A tryptophan on one of the target's helices is the most distinctive residue of this site, which also takes in a β-strand and several charged side chains. The target is a DUF3052 family protein from an unclassified Chloroflexota bacterium, and the binder is a 63-residue minibinder with three helices. All structures and effects on binding described here were computed, and none has been tested experimentally.

Target sequence: MTAPRTMRAAEEVVPKLGVKPGLPALRVGGTRTYDRPIEHLAGQLDVVDLRLPLRAKDGRYGLVLCFALAECDPRLLGREVVRVAHPDGAIWVVVWKKDHLLAGAPSWEQVQEAVLATGWVDNKVLSLGEQVYATRYVRRRRPGKPALREPKPPPGR

Starting binder: ETAFEKLFRRFPEIEPDEEKPEDYTVLFARRLKLAIKRGTATEEDRAIWREGRPEFESLLRKY

Computed backbone of the complex, before any changes:
Amino acid sequence: MTAPRTMRAAEEVVPKLGVKPGLPALRVGGTRTYDRPIEHLAGQLDVVDLRLPLRAKDGRYGLVLCFALAECDPRLLGREVVRVAHPDGAIWVVVWKKDHLLAGAPSWEQVQEAVLATGWVDNKVLSLGEQVYATRYVRRRRPGKPALREPKPPPGR
Amino acid sequence: ETAFEKLFRRFPEIEPDEEKPEDYTVLFARRLKLAIKRGTATEEDRAIWREGRPEFESLLRKY
């Protein structure tokens, strides 16, 4: 059993996922909590089990939501989520928080190492509840224009 | 130039989150720790890590 007990509400989470209209979304394993609003925004949502290699096509998905919450090879997982993602898409990998880490499930460190090796980079985190959080990976891009607005400094400098 | 201005220049893919600075701060901590572990950290990376170490380590322990 590899499902978290509670999940943050879809209206709080889905707007932050960056669903791309006109490209299908993919959910790998996990829970269907976010399926309806993702499908509404993307136009199509495919769902596959967390089983590697993923039963999904190369380069297809503008959003990949992967619940890496059961035992799997993190190196293969990193290659596979990147393989199926559209180059302009976003990959969110959900892992257990350290207080809830299930033996054999990949840690955030293992996922980061695997995905960074592909040339994609982590650029956002999002809590999905008390037990799990997601990290967004996007394809590395040249630094371009500054962000839409100046980043706010953290407390304390 | 503040430490966070340096970090956003160094890792421009990291997006600001206006509601939770901790969310992008943890990403900077992850990147600095990885660069130090791999021996690819610049002298500026190491200086930023040293100055922010208590906060960075606290954030990394939470995740």

In the starting model, the binder's R30 and L60 lay against that tryptophan, W108, and its second helix crossed target residues D122 to V125. Each candidate was compared with the baseline, meaning the best design up to that point.

## Candidate 1: R31M/L60D

Where R31M/L60D was made, predicted affinity fell sharply. In the baseline, R31 on helix 2 bound both the carboxylate and the backbone of the target's D122, while L60 on helix 3 rested on the target's W108. The candidate could not be placed reliably. Methionine cannot form a salt bridge and aspartate is a poor partner for an aromatic face, so either mutation could have been responsible.

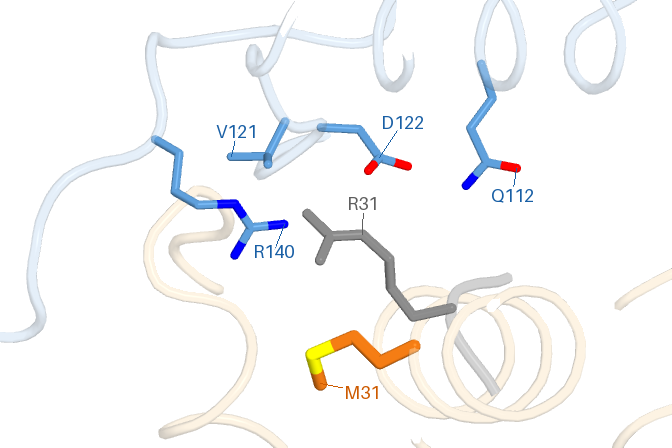
R31M laid onto the baseline's pose, with the old side chain in gray, the new one in orange, and target residues Q112, V121, D122 and R140 in blue. Throughout, dashed lines are the polar contacts of just the one model drawn; a bond that most other predictions lack is treated as absent in the text.

## Candidate 2: E13H

With E13H, affinity for the target was expected to decrease. E13, in the binder's loop between helices 1 and 2, had leaned on the target's V121 and paired with its R140. The histidine variant gave no trustworthy pose, so I can only suggest that a bulky ring fitted poorly there.

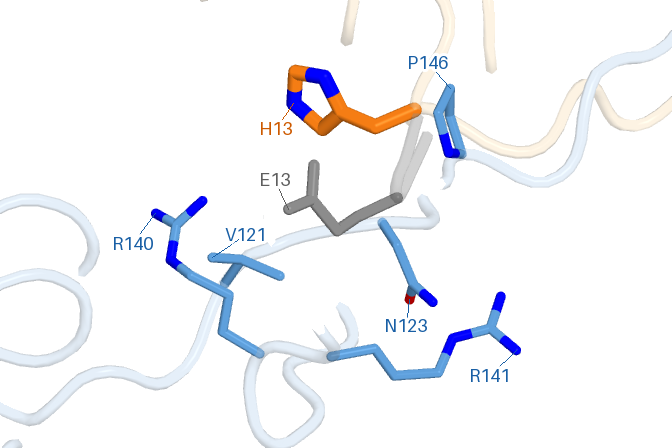
E13H with target residues V121, N123, R140, R141 and P146.

## Candidate 3: D23H

The binder with D23H was predicted to outbind the baseline and took its place. On helix 2, D23 had simply rested against the target's V125. Histidine kept that contact and added a hydrogen bond to the V125 backbone. Its ring can donate a hydrogen bond, which a charged aspartate cannot, and that probably explains the gain.

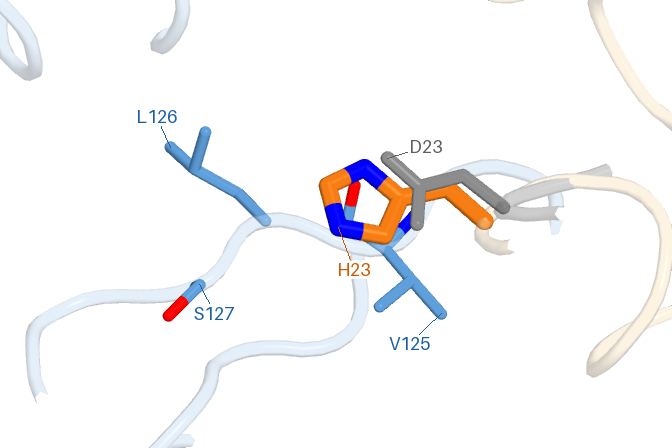
D23H with target residues V125, L126 and S127.

## Candidate 4: E18Q

Where E18Q was added, computed affinity climbed, and the mutation was carried forward. The loop glutamate had only grazed the target's P155. Glutamine instead lay along the target's K124 and hydrogen-bonded to the backbone of N123 and V125, while the binder's E19 gained contact with target L126. An amide both donates and accepts hydrogen bonds, which presumably suited the exposed backbone of this strand.

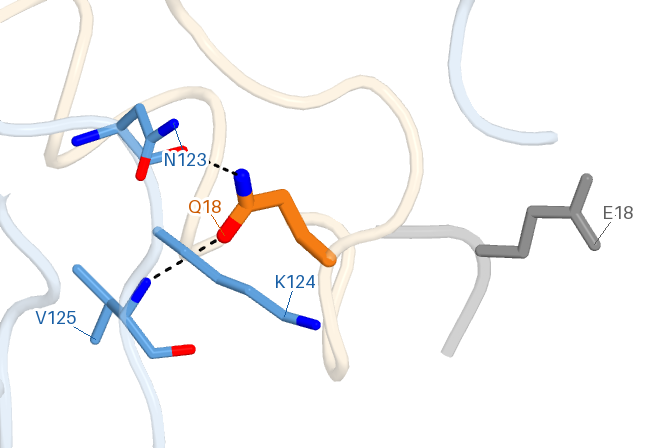
E18Q with target residues N123, K124 and V125, the old binder laid onto the new pose.

## Candidate 5: F4K/Y24T

With F4K/Y24T, modelled affinity decreased. The binder's F4, on helix 1, had touched the target's P154 and R157, and its Y24, on helix 2, had also met P154. Neither replacement held a lasting contact. The binder shifted and its Q18 came off the strand, a plausible cause of the loss that cannot be assigned to either mutation alone.

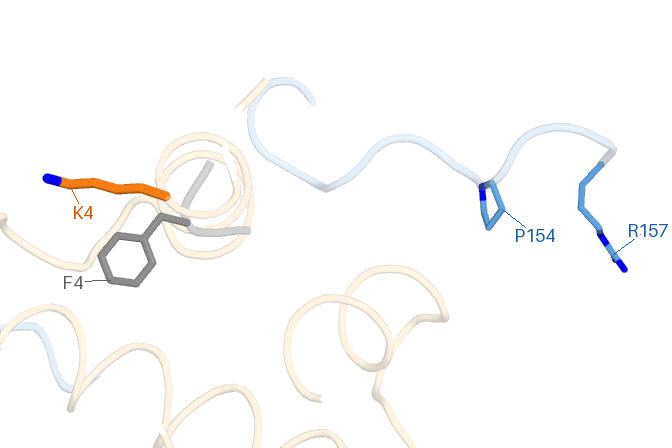
F4K with target residues P154 and R157.

## Candidate 6: F8M/K62W

The binder with F8M/K62W underperformed the baseline in the prediction. On helix 1, methionine preserved the contact of F8 with the target's P151. On helix 3, K62 had shared a main-chain hydrogen bond with the target's K98, whereas tryptophan only brushed K97, K98 and D99. That missing bond may have mattered, although the two mutations were not separated.

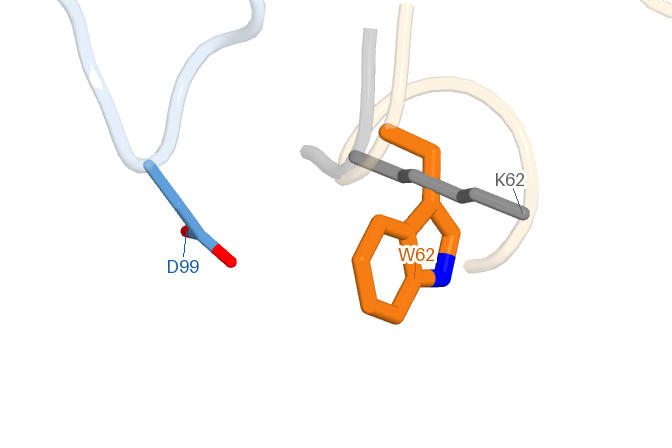
K62W with target residue D99.

## Candidate 7: I14Q

Where I14Q was made, predicted affinity dropped. This loop isoleucine had scarcely reached the target's D122 and N123, and glutamine made equally little contact with the target's K152. Despite some gains along helix 2, the binder's E13 left target V121 and its E15 lost a main-chain bond to target N123. I suspect that isoleucine helped position its neighbours.

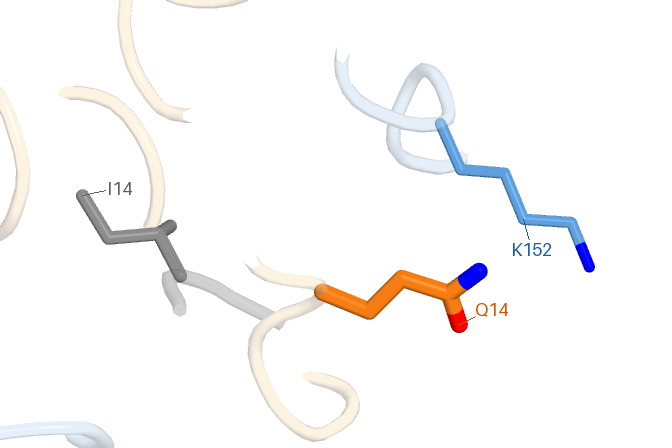
I14Q with target residue K152, the old binder laid onto the new pose.

## Candidate 8: L60W

With L60W, affinity was expected to decrease steeply. The new ring still met the target's W108, but the backbone hydrogen bond from binder position 60 to target K98 disappeared. The binder also lost contacts with the target's P154 and R157 while gaining others. Tryptophan was probably too large to sit where leucine had without disturbing its surroundings.

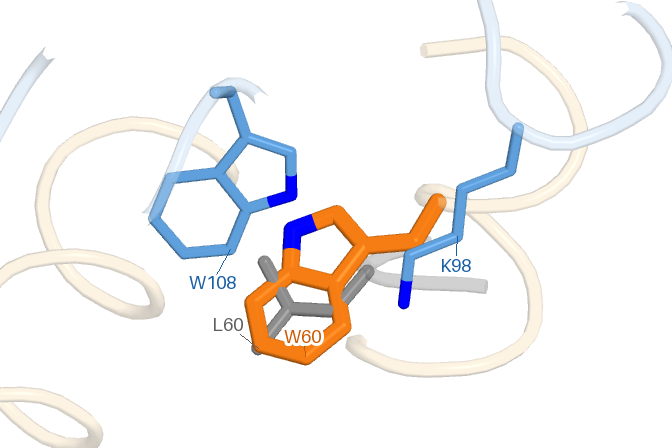
L60W with target residues K98 and W108.

## Candidate 9: I14K

The binder with I14K fell far short of the baseline in computed affinity. Lysine lost even the faint contact of isoleucine with the target's D122 and N123. The binder moved, its D17 pairing with target K124 while its F4 and E13 lost their packing. This again suggested that the loop depended on a hydrophobic residue at 14.

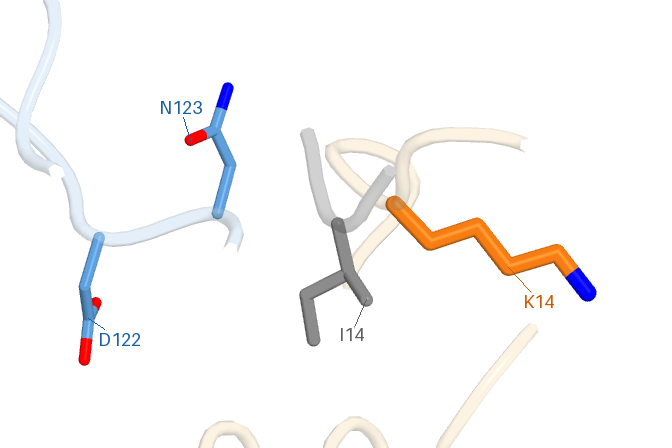
I14K with target residues D122 and N123.

## Candidate 10: T2S/Q18E

Where T2S/Q18E was made, modelled affinity declined. Neither threonine nor serine engaged the target from the binder's N-terminal end. Restoring glutamate at 18 gave up the contacts with target N123, K124 and V125 for a glancing one with K152. Since this undid candidate 4, Q18E was the likelier cause.

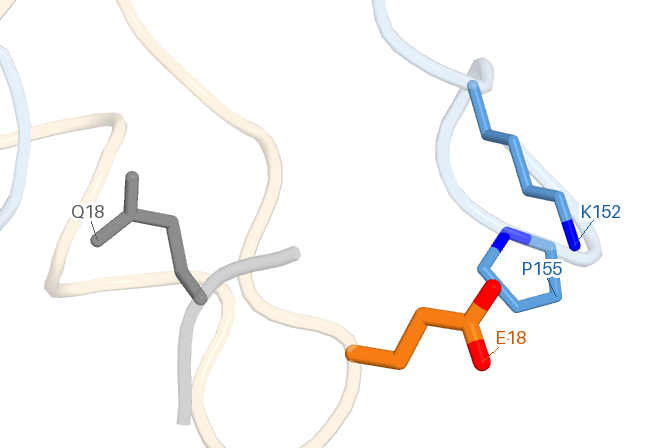
Q18E with target residues K152 and P155, the old binder laid onto the new pose.

## Candidate 11: L27S/K37T

With L27S/K37T, both on helix 2, predicted affinity stayed about the same, and the baseline was kept. L27 had covered target residues D122 to V125, whereas serine only skimmed V125. Threonine lost the marginal contact of K37 with the target's E113. The contacts do not explain why removing so much packing cost so little.

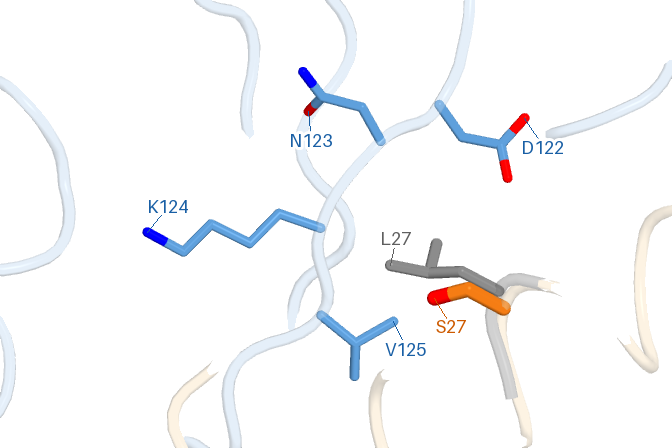
L27S with target residues D122, N123, K124 and V125.

## Candidate 12: Y24V/R38Q

The binder with Y24V/R38Q was computed to outbind the baseline and replaced it. Valine gave up the tyrosine's contact with target P154, and glutamine, like arginine, hardly reached target E113. Elsewhere on helix 2, K33 formed a salt bridge with the target's E109, and L34 settled on its Q112 and E113. The binder's F4 and E55 also released the target's C-terminal tail. Trading tail contacts for the target helix may have helped, but neither mutation was tested alone.

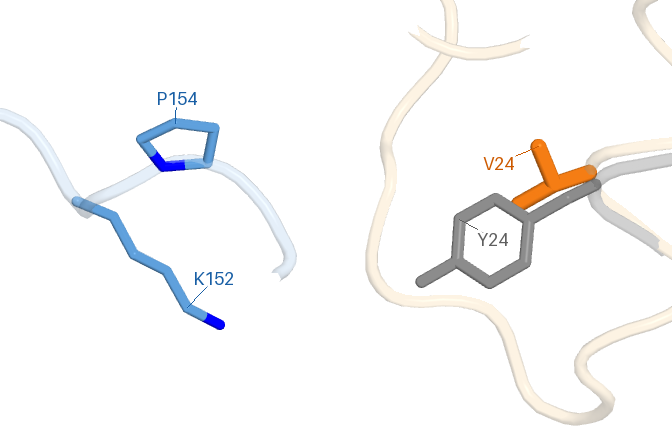
Y24V with target residues K152 and P154.

## Candidate 13: I14Q/Q18N

Where I14Q/Q18N was made, predicted affinity plunged. Binder position 14 stayed at the fringe of the target's D122 and N123. Asparagine at 18 still met target K124 and bonded to V125 but missed the N123 backbone, probably because it is one methylene shorter than glutamine. I14Q had already been harmful alone, so both may have contributed.

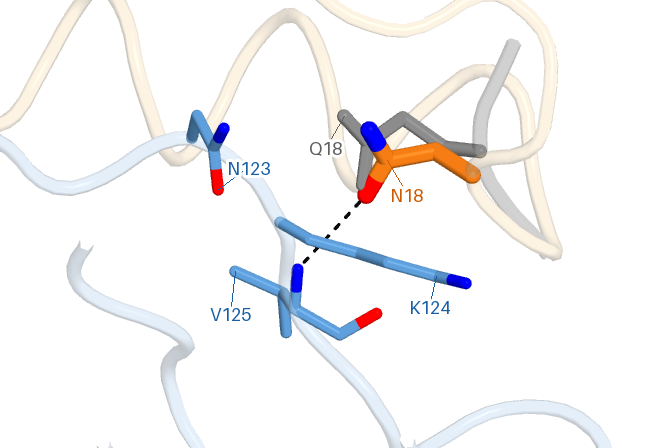
Q18N with target residues N123, K124 and V125.

## Candidate 14: E13S/P21I

With E13S/P21I, affinity was expected to stay put, and neither mutation was kept. Serine remained against the target's V121 without the salt bridge to R140. Binder position 21, at the start of helix 2, had no stable partner before or after. The salt bridge therefore looked dispensable.

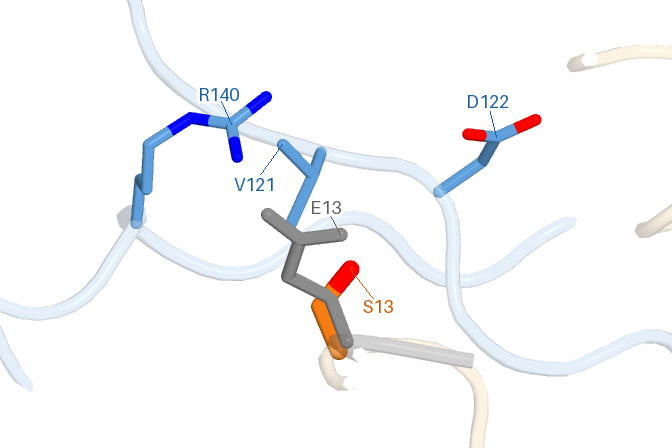
E13S with target residues V121, D122 and R140.

## Candidate 15: I14H/R61Y

The binder with I14H/R61Y was predicted to underperform the baseline. Both positions remained peripheral, with histidine near the target's N123 and A147, and the helix 3 tyrosine near its K98 and D99. The pose shifted, bringing the binder's F4 back to target P154. Another disturbance of the loop seems plausible, though R61Y could share the blame.

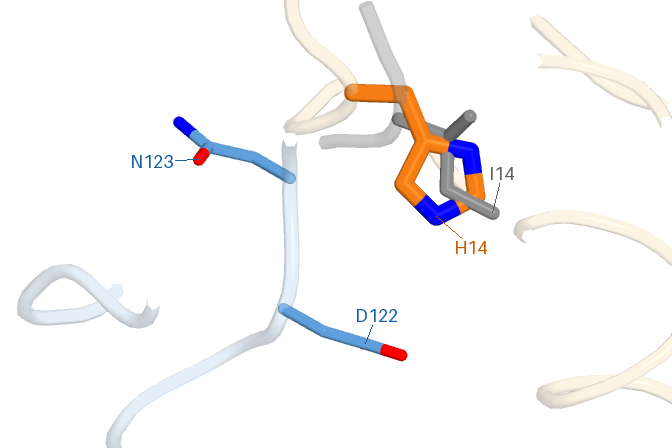
I14H with target residues D122 and N123.

## Candidate 16: I14V/R31A

Where I14V/R31A was made, computed affinity fell. Valine at 14 just touched the target's N123. Alanine removed the salt bridge, hydrogen bond and packing between binder R31 and target D122, and the binder's L34 and K37 lost their hold on the target helix. Losing arginine offers the clearer explanation, but I14V was not isolated.

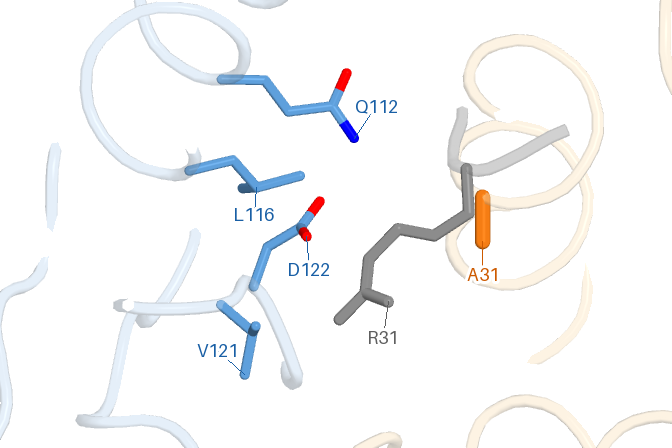
R31A with target residues Q112, L116, V121 and D122.

## Candidate 17: E13D

With E13D, modelled affinity was essentially unchanged, so E13 stayed. The shorter acid kept its contact with the target's V121 but no longer paired with R140, and the binder's R31 also came against V121. As with serine, a compact side chain seemed sufficient.

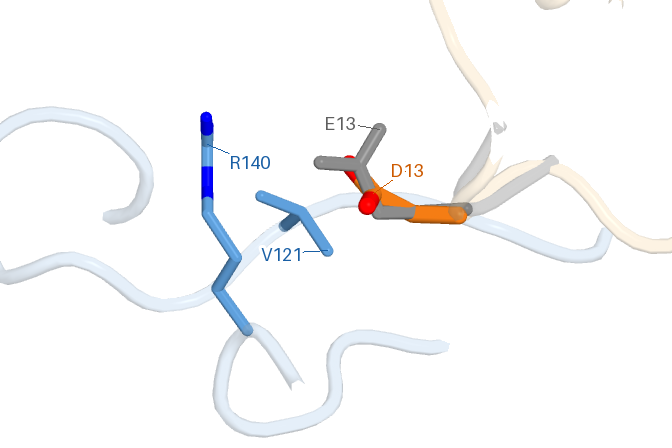
E13D with target residues V121 and R140.

## Candidate 18: F4H

The binder with F4H trailed the baseline in predicted affinity. F4 no longer had a persistent target contact, nor did histidine make one, yet the binder's Q18 lost its grip on target N123, K124 and V125. The same had happened with F4K/Y24T. Phenylalanine may have supported the binder's own fold and thereby the loop.

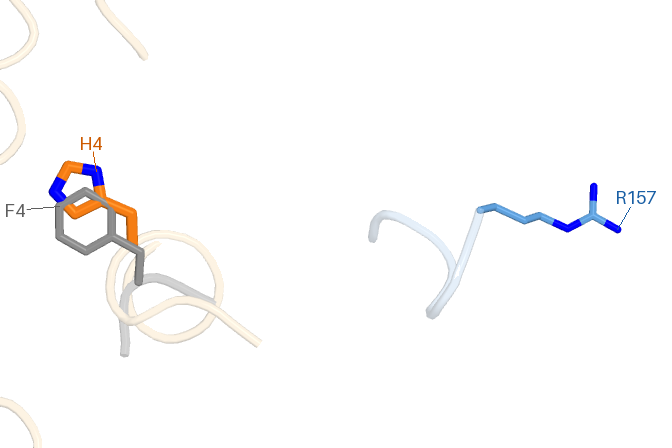
F4H with target residue R157.

## Candidate 19: E19R/L34T

Where E19R/L34T was made, predicted affinity dropped heavily. The binder's loop residue E19 had paired with target R8 and K16 and bonded to the S127 backbone. Arginine kept none of this and was presumably repelled. On helix 2, threonine exchanged the packing of L34 against target Q112 and E113 for a hydrogen bond to Q112. The binder's Q18 also lost its bond to target V125. I would suspect the charge reversal first, without excluding L34T.

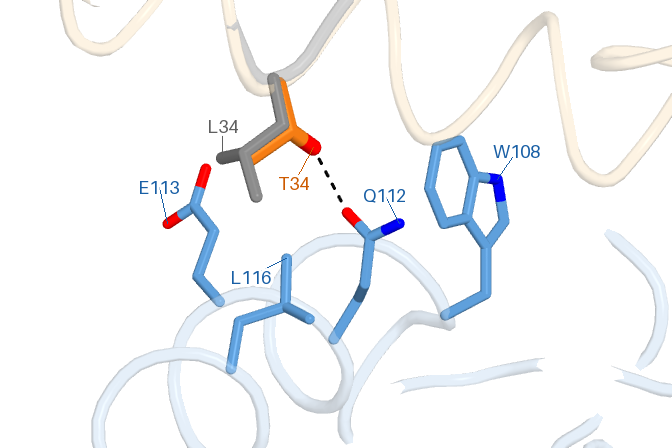
L34T with target residues W108, Q112, E113 and L116.

## The best design and what the target favors

The best design was candidate 12, carrying E18Q/D23H/Y24V/R38Q, and it was predicted to bind far better than the starting binder.

Final binder: ETAFEKLFRRFPEIEPDQEKPEHVTVLFARRLKLAIKQGTATEEDRAIWREGRPEFESLLRKY

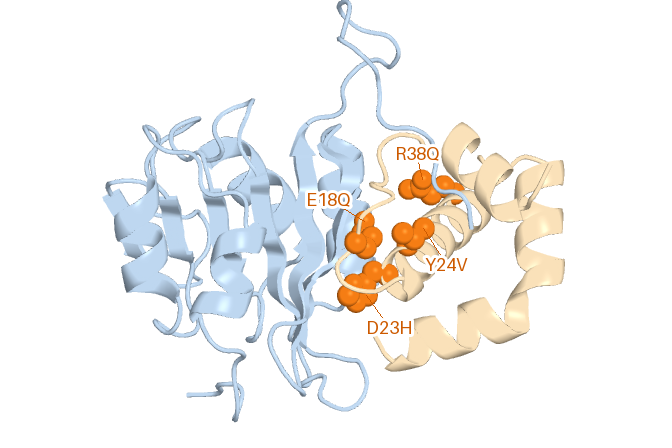
The final complex, with the target in pale blue, the binder in pale orange, and the side chains of E18Q/D23H/Y24V/R38Q as orange spheres.

The predictions favor a binder that hydrogen-bonds to the backbone of the target strand from D122 to S127. Glutamine at binder position 18 and histidine at 23 have the clearest support, since each improved predicted binding alone. Complementary charges appear to flank them, with binder E19 facing target R8 and K16, and binder R31 facing target D122, although both were changed only in double mutants.

On the target helix, the favored design sets its R30 and a moderately sized hydrophobic residue, L60, against W108. Its L34 covers target Q112 and E113, and its K33 and K37 pair with target E109 and E113. The binder's V24 and Q38 are favored as a pair, while contacts with the target's tail seem expendable. Binder position 13 tolerates serine or aspartate, and position 27 accepted serine alongside K37T.

The predictions argue against histidine at binder position 13, an acid or a shorter amide at 18, a positive charge at 19, removal of the arginine at 31, and tryptophan or aspartate at 60, though several of these were seen only in pairs. They also favor keeping the hydrophobic F4 and I14, which made little or no target contact in the final model, because every candidate that replaced either was predicted to bind less well.